Nanobody edits against Bacillus exosporium protein D

Target, exosporium protein D: MSVFLETTAPQTVFEDFTNNHNKTLIQLFVVGMSAPVQVTILTRRSSVPITTTLQPVQTKIFQVEDFQSLTLTKQEGSTSVVSLFVQKTFCIYCNDNNDSCDEYYHECN

Starting nanobody, numbered sequentially along the chain: DVQLQESGGGLVQAGGSLRLSCAASGSVSSFVFMGWWRQAPGKEREFVARILNTGGTLLADSVKGRFTISIDSAENTLALQMNRLKPEDTAVYYCFAYRLSDYWGQGTQVTVSS

Co-folded model of the target and the binder:
Amino acid sequence: MSVFLETTAPQTVFEDFTNNHNKTLIQLFVVGMSAPVQVTILTRRSSVPITTTLQPVQTKIFQVEDFQSLTLTKQEGSTSVVSLFVQKTFCIYCNDNNDSCDEYYHECN
Amino acid sequence: DVQLQESGGGLVQAGGSLRLSCAASGSVSSFVFMGWWRQAPGKEREFVARILNTGGTLLADSVKGRFTISIDSAENTLALQMNRLKPEDTAVYYCFAYRLSDYWGQGTQVTVSS
């Protein structure tokens, strides 16, 4: 899927609302003729964002746990076009006194 | 250039409440996220809470159920509502905002007496 970034305003393009443990694969490619794009990935396991800048014709792949959000911020210049692929794998578990839900989903890693 | 100004700190009894505010020189919606960190004497600065420009939040386990983070778009401020305060919440509280780089406020003192 493609995202068009016309201004330098940060654009959150993917956000997790489930609050579940997840493993998330993110692949980003900045199309040629684009201005550079800063990538900001927030996870629920750390207060520190994962950040990097992608140049035109650059591809990066991220594998993260407990994904919360993906934000793209265009730097100054022409419109940026970013091709993205996101795949989420997550477990459903219950947090209660008997822990039965945790045992049921314990193999999801 | 981004400037952040905290207010609302002070002295409060244990069990009491305080509301911190952070005014930003630019629009609060222009950041990827904003948040609050705190530093107690002799300790490292620690995360308290953050809020995305889309409204998604994260709170530290030590403050869940007691603190609420919010953005007031009309006032262009970030807020931290702190309820059921404990002496261990005593710290300097820093406003934080992120867009391309980090922006920190100067901090506001919160003191919780027993």

All structures and binding outcomes here are computed predictions, not laboratory measurements.

1. L52K+Y98K is predicted to be very harmful, and the starting design remains the template. In it, L52 of CDR2 rests on target L42 and Q68, while Y98 of CDR3 hydrogen-bonds to target Q38 and lies across T40 and T51. The variant cannot be placed reliably. Charges may suit these uncharged patches poorly, though either lysine could be responsible.

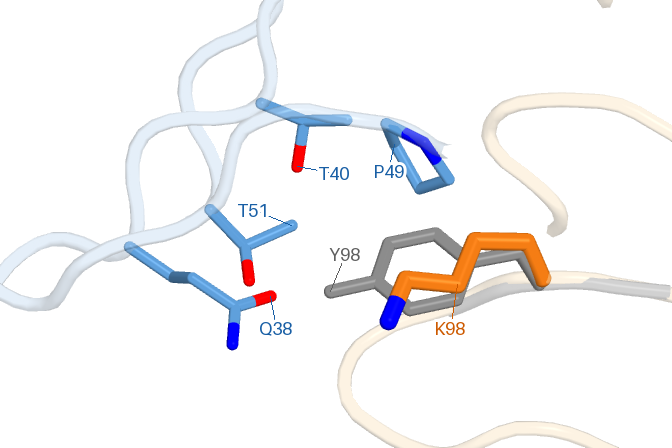
Y98K, laid onto the earlier pose near target Q38, T40, P49 and T51, with the old side chain gray, the new one orange and target residues blue. In every panel, a dashed line is a polar contact in that particular model; the text counts only contacts that most of the models share.

2. L52T+Y98F is predicted to bind better and becomes the template. F98 gives up the hydroxyl and its hydrogen bond but still covers target Q38, T40 and T51, suggesting that the ring is the useful part. The smaller T52 only grazes target E15, L42 and S69. Neither edit can be credited separately.

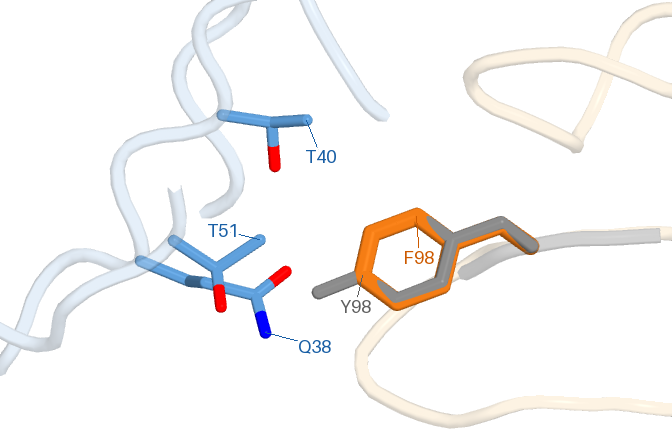
Y98F beside target Q38, T40 and T51.

3. With L58I+F98S, predicted binding is much worse, so the template stands. L58, in CDR2, had leaned on target R44, and the variant has no dependable pose. Trading the F98 ring for a small polar group seems the greater disruption, but isoleucine's different branching may also matter.

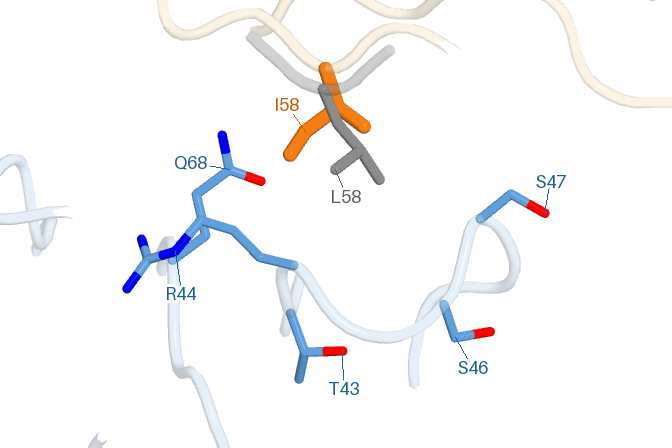
L58I among target T43, R44, S46, S47 and Q68.

4. R99Y is predicted to be harmless but no real gain, and is not kept. In CDR3, R99 makes two hydrogen bonds to target T8 and contacts P10. Tyrosine retains the bond to the T8 backbone and the P10 contact, and adds target T73. The positive charge appears dispensable.

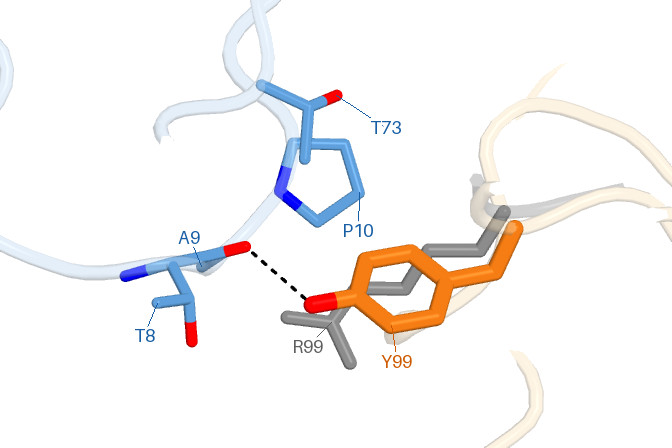
R99Y near target T8, A9, P10 and T73.

5. S30T+V32A, both in CDR1, is far inferior by the score and is dropped. Residue 30 just brushes target P10 either way. V32 fits against target P10, T40 and T71, whereas alanine reaches only P10, so the missing methyl groups are the likelier cause. Binder R50 also loses its hydrogen bond to the target S47 backbone.

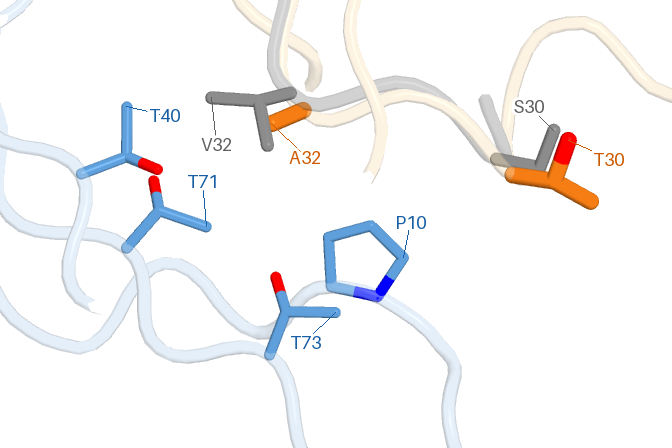
V32A and S30T with target P10, T40, T71 and T73.

6. V32N+F98L is predicted to bind much worse, leaving the template unchanged. No convincing pose emerges. Asparagine brings a polar amide where valine meets target P10, T40 and T71, and leucine lacks the flat face that F98 lays on target T40 and T51. Either could spoil the fit.

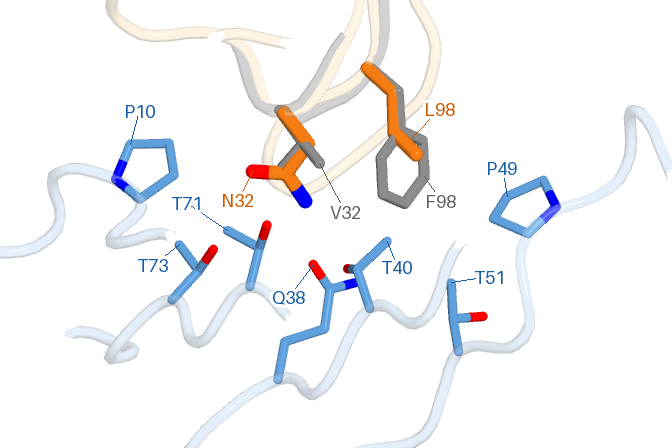
F98L and V32N, laid onto the earlier pose near target P10, Q38, T40, P49, T51, T71 and T73.

7. V32S+R99L is set aside as strongly harmful in the prediction. Its placement is uncertain, so the new contacts cannot be read. Leucine cannot make arginine's side-chain hydrogen bonds to target T8, but position 99 has already tolerated one substitution, and I lean toward the loss of valine as the cause.

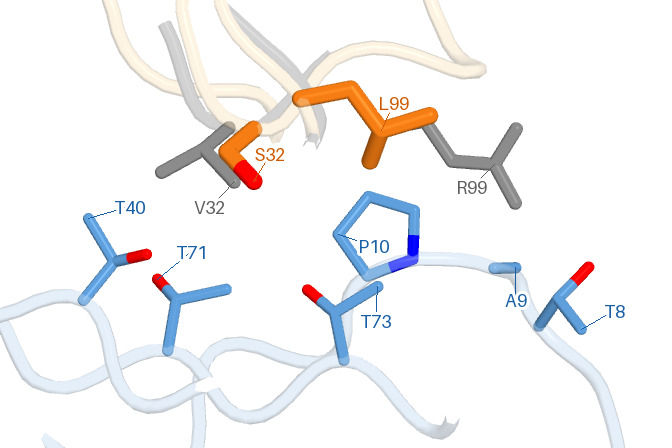
V32S and R99L near target T8, A9, P10, T40, T71 and T73.

8. R50H+N53R, in CDR2, is predicted to bind far worse and is discarded. In the template, R50 lies along target L42 and hydrogen-bonds to Q68 and the backbone of T43, S46 and S47, while binder N53 bonds to target T12. The variant finds no reliable pose. Histidine is probably too short to span that network, and arginine may crowd position 53.

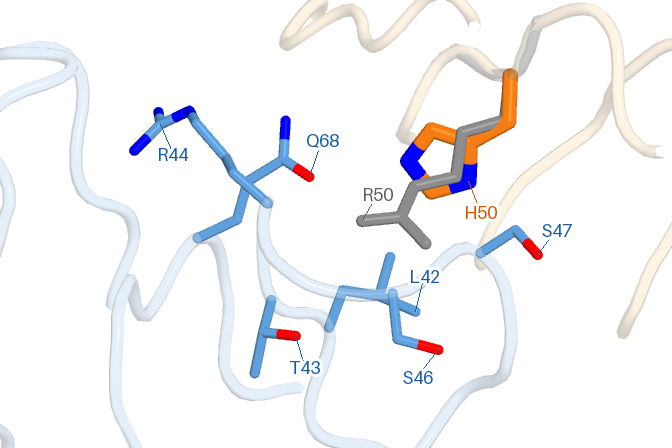
R50H, laid onto the earlier pose among target L42, T43, R44, S46, S47 and Q68.

9. For L58A+R99H the score is far inferior, and the template stays. Alanine would remove most of the surface that L58 offers target R44, and histidine may not reach target T8 as arginine does. Without a trustworthy pose, the two effects cannot be told apart.

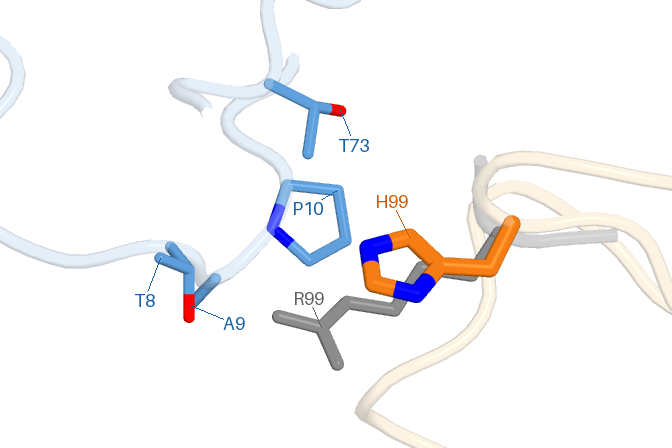
R99H near target T8, A9, P10 and T73.

10. G56R+L100G is predicted to be helpful and is carried forward. In CDR2, G56 hardly meets target E15 and Q68, whereas arginine lies against F17 and Q68 and hydrogen-bonds to the D16 backbone. In CDR3, glycine gives up L100's backbone bond to target Q38 and its packing on Q38 and T73, and binder F98 shifts from target Q38 toward P49. The arginine's added contacts plausibly drive the gain, though it is not tested alone.

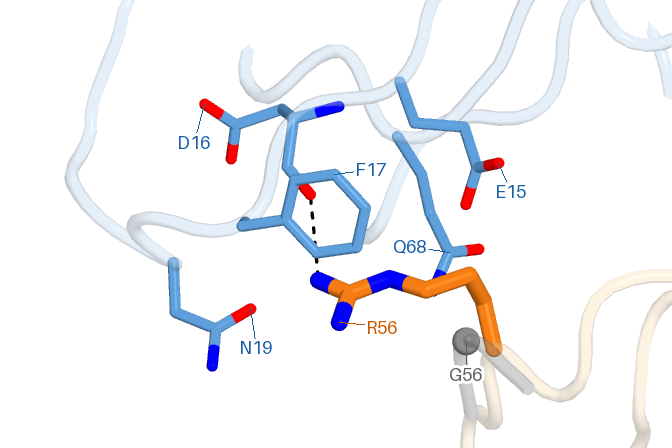
G56R with target E15, D16, F17, N19 and Q68.

11. R99N is superior by the score and joins the template. The arginine's contacts with target T8 and P10 disappear, as does binder V32's contact with P10, and the backbone of N99 now hydrogen-bonds to target Q38. The shorter side chain perhaps lets CDR3 settle differently.

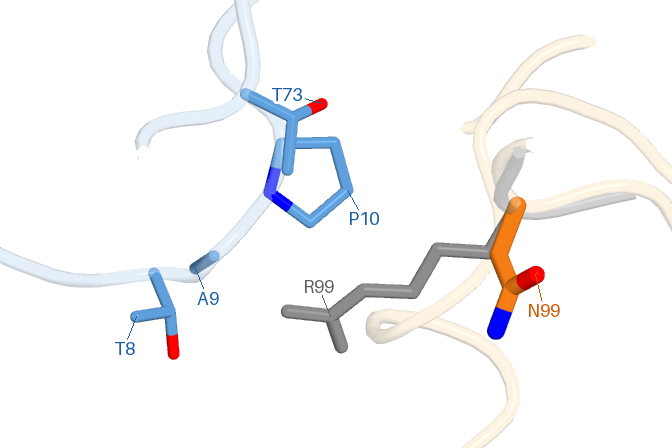
R99N shown with target T8, A9, P10 and T73.

12. F98K is predicted to bind worse and is not adopted. Phenylalanine covers target T40, P49 and T51, but lysine holds only P49, and binder N99 loses its backbone bond to target Q38. Binder V32 regains target P10, evidently too little to compensate. This single edit suggests that the patch prefers a broad nonpolar ring to a flexible charged chain.

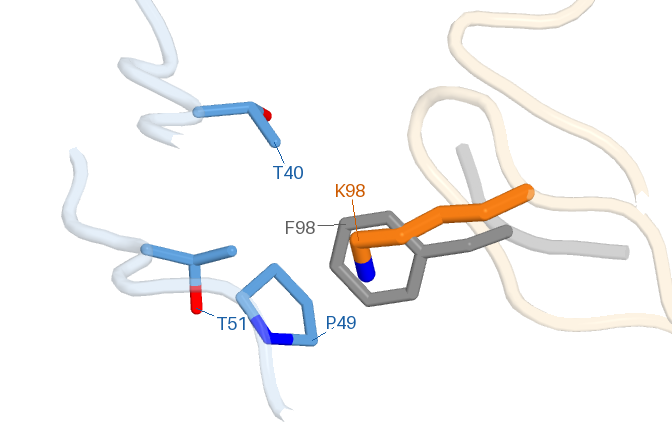
F98K against target T40, P49 and T51.

13. Predicted binding is much worse for F33L+T52Q, so the template holds. In CDR1, leucine keeps F33's contacts with target L42 and P49. Q52 replaces threonine's faint contacts with packing on target L42 and hydrogen bonds to Q68 and S69. However, binder T57 loses its backbone bond to target Q68, and binder L58 leaves target R44. Glutamine may displace the rest of CDR2, or the F33 ring may matter more than its contacts reveal.

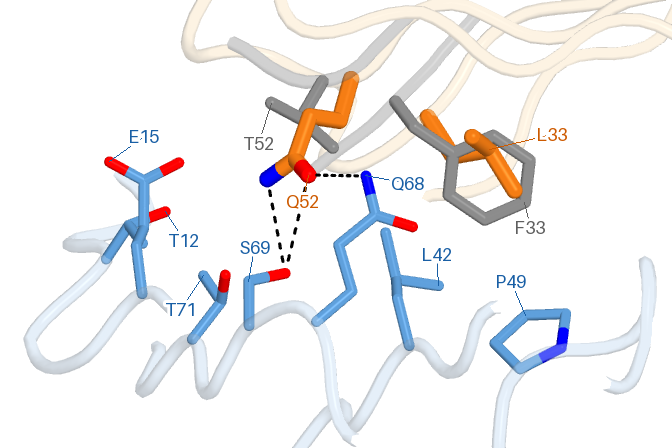
T52Q and F33L among target T12, E15, L42, P49, Q68, S69 and T71.

14. N99S is predicted to be neutral, and asparagine stays. Both residues hydrogen-bond to target Q38 through their backbone, which probably explains why exchanging one small polar side chain for another matters so little.

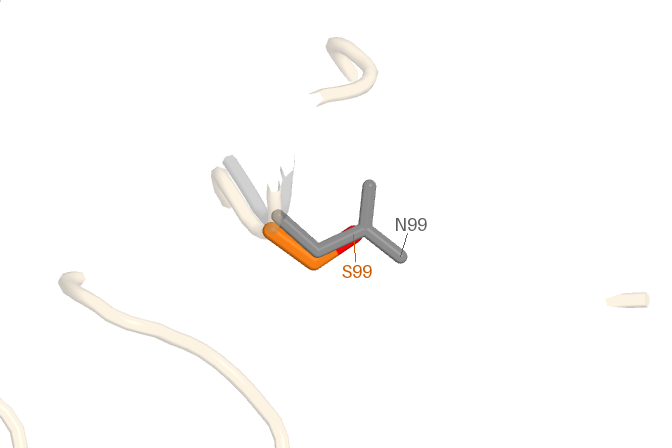
N99S, with no target residue close enough to be drawn.

15. S30Q+V32S ranks as far inferior by the score and is left behind. Glutamine skims target P10 just as S30 does. Serine at 32 keeps target T71 but loses T40, and binder N99's bond to target Q38 goes too. Every variant lacking V32 has fared badly, which implicates the valine, although each carries a second edit.

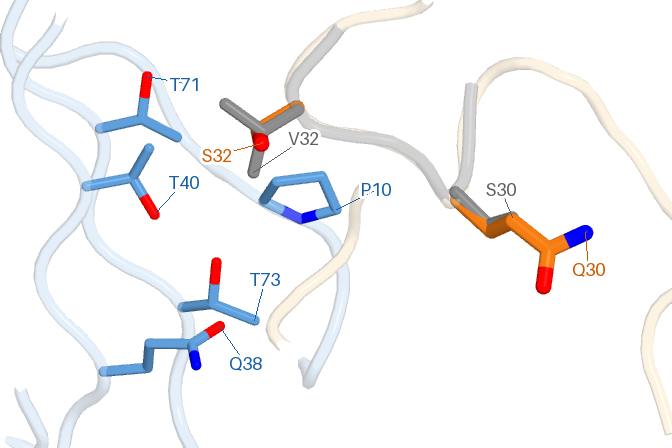
V32S and S30Q near target P10, Q38, T40, T71 and T73.

16. R56V+T57L is predicted to be harmful and does not replace the template. Valine still contacts target E15, F17 and Q68, but cannot make the hydrogen bonds that R56 now forms with N19 and the D16 backbone. L57 preserves the backbone bond to target Q68, while binder N53 and T54 lose hold of target T12. Arginine's polar tip therefore seems valuable, though leucine may share the blame.

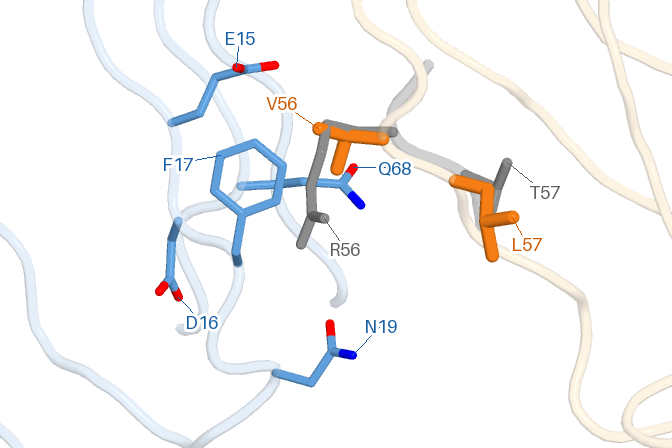
R56V and T57L with target E15, D16, F17, N19 and Q68.

17. T52N is predicted to bind better and becomes the template. Where threonine only grazes target L42 and S69, asparagine hydrogen-bonds to S69, and binder N53 gains a bond to the target P10 backbone. Binder R56 comes near the like-charged target R44, apparently at a tolerable cost. One methylene shorter than glutamine, asparagine seems to reach S69 without dislodging binder T57 and L58.

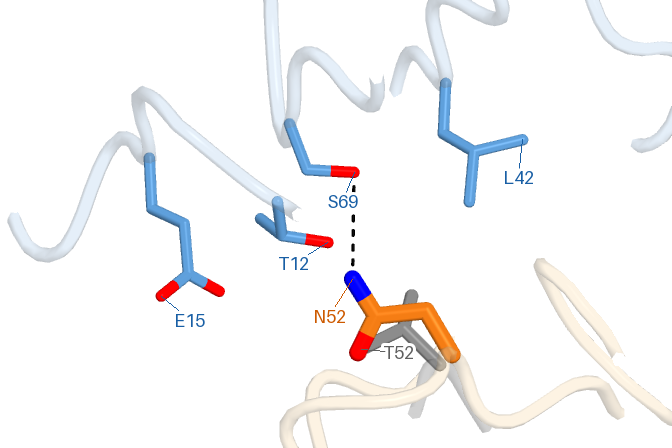
T52N among target T12, E15, L42 and S69.

The best design is this template, which carries L52N+G56R+Y98F+R99N+L100G and is predicted to bind far better than the start, with a confidently modelled interface.

Final sequence: DVQLQESGGGLVQAGGSLRLSCAASGSVSSFVFMGWWRQAPGKEREFVARINNTGRTLLADSVKGRFTISIDSAENTLALQMNRLKPEDTAVYYCFAFNGSDYWGQGTQVTVSS

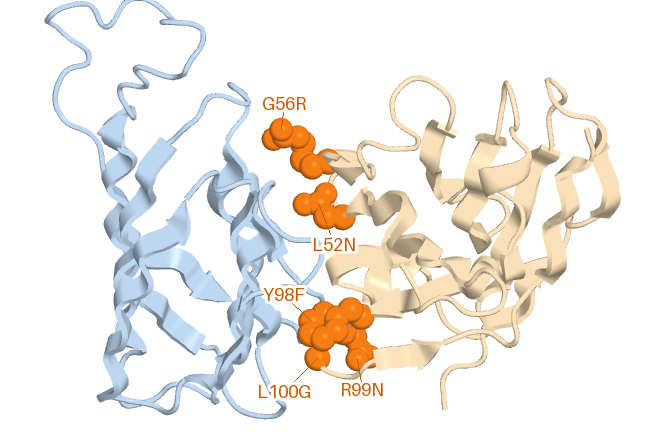
The final complex, with the target pale blue, the binder pale orange and side chains that differ from the start as orange spheres.

Against this target, the predictions favor nonpolar packing on the threonine-rich strands. That means binder V32 on target T40 and T71, and an aromatic ring at binder 98, best phenylalanine, over target T40, P49 and T51. Binder F33 on target L42 and P49 and framework F47 on target S47 extend this surface, though F33 is changed only in a pair and F47 never.

In CDR2 they favor hydrogen-bonding side chains of suitable length: R50 reaching target Q68 and the T43 and S46 backbone, N52 meeting target S69, and R56 lying on target F17 while bonding to D16 and N19. Binder N53 and T54 hold target P10, T12 and E15, the T57 backbone holds target Q68, and L58 rests on target R44. In CDR3, a small polar residue suits position 99, and glycine is accepted at 100.

The clearest thing to avoid is lysine at 98. On the weaker evidence of paired edits, the predictions also disfavor small or polar residues at 32, other nonaromatic residues at 98, long side chains at 52, shortening either CDR2 arginine, and replacing L58.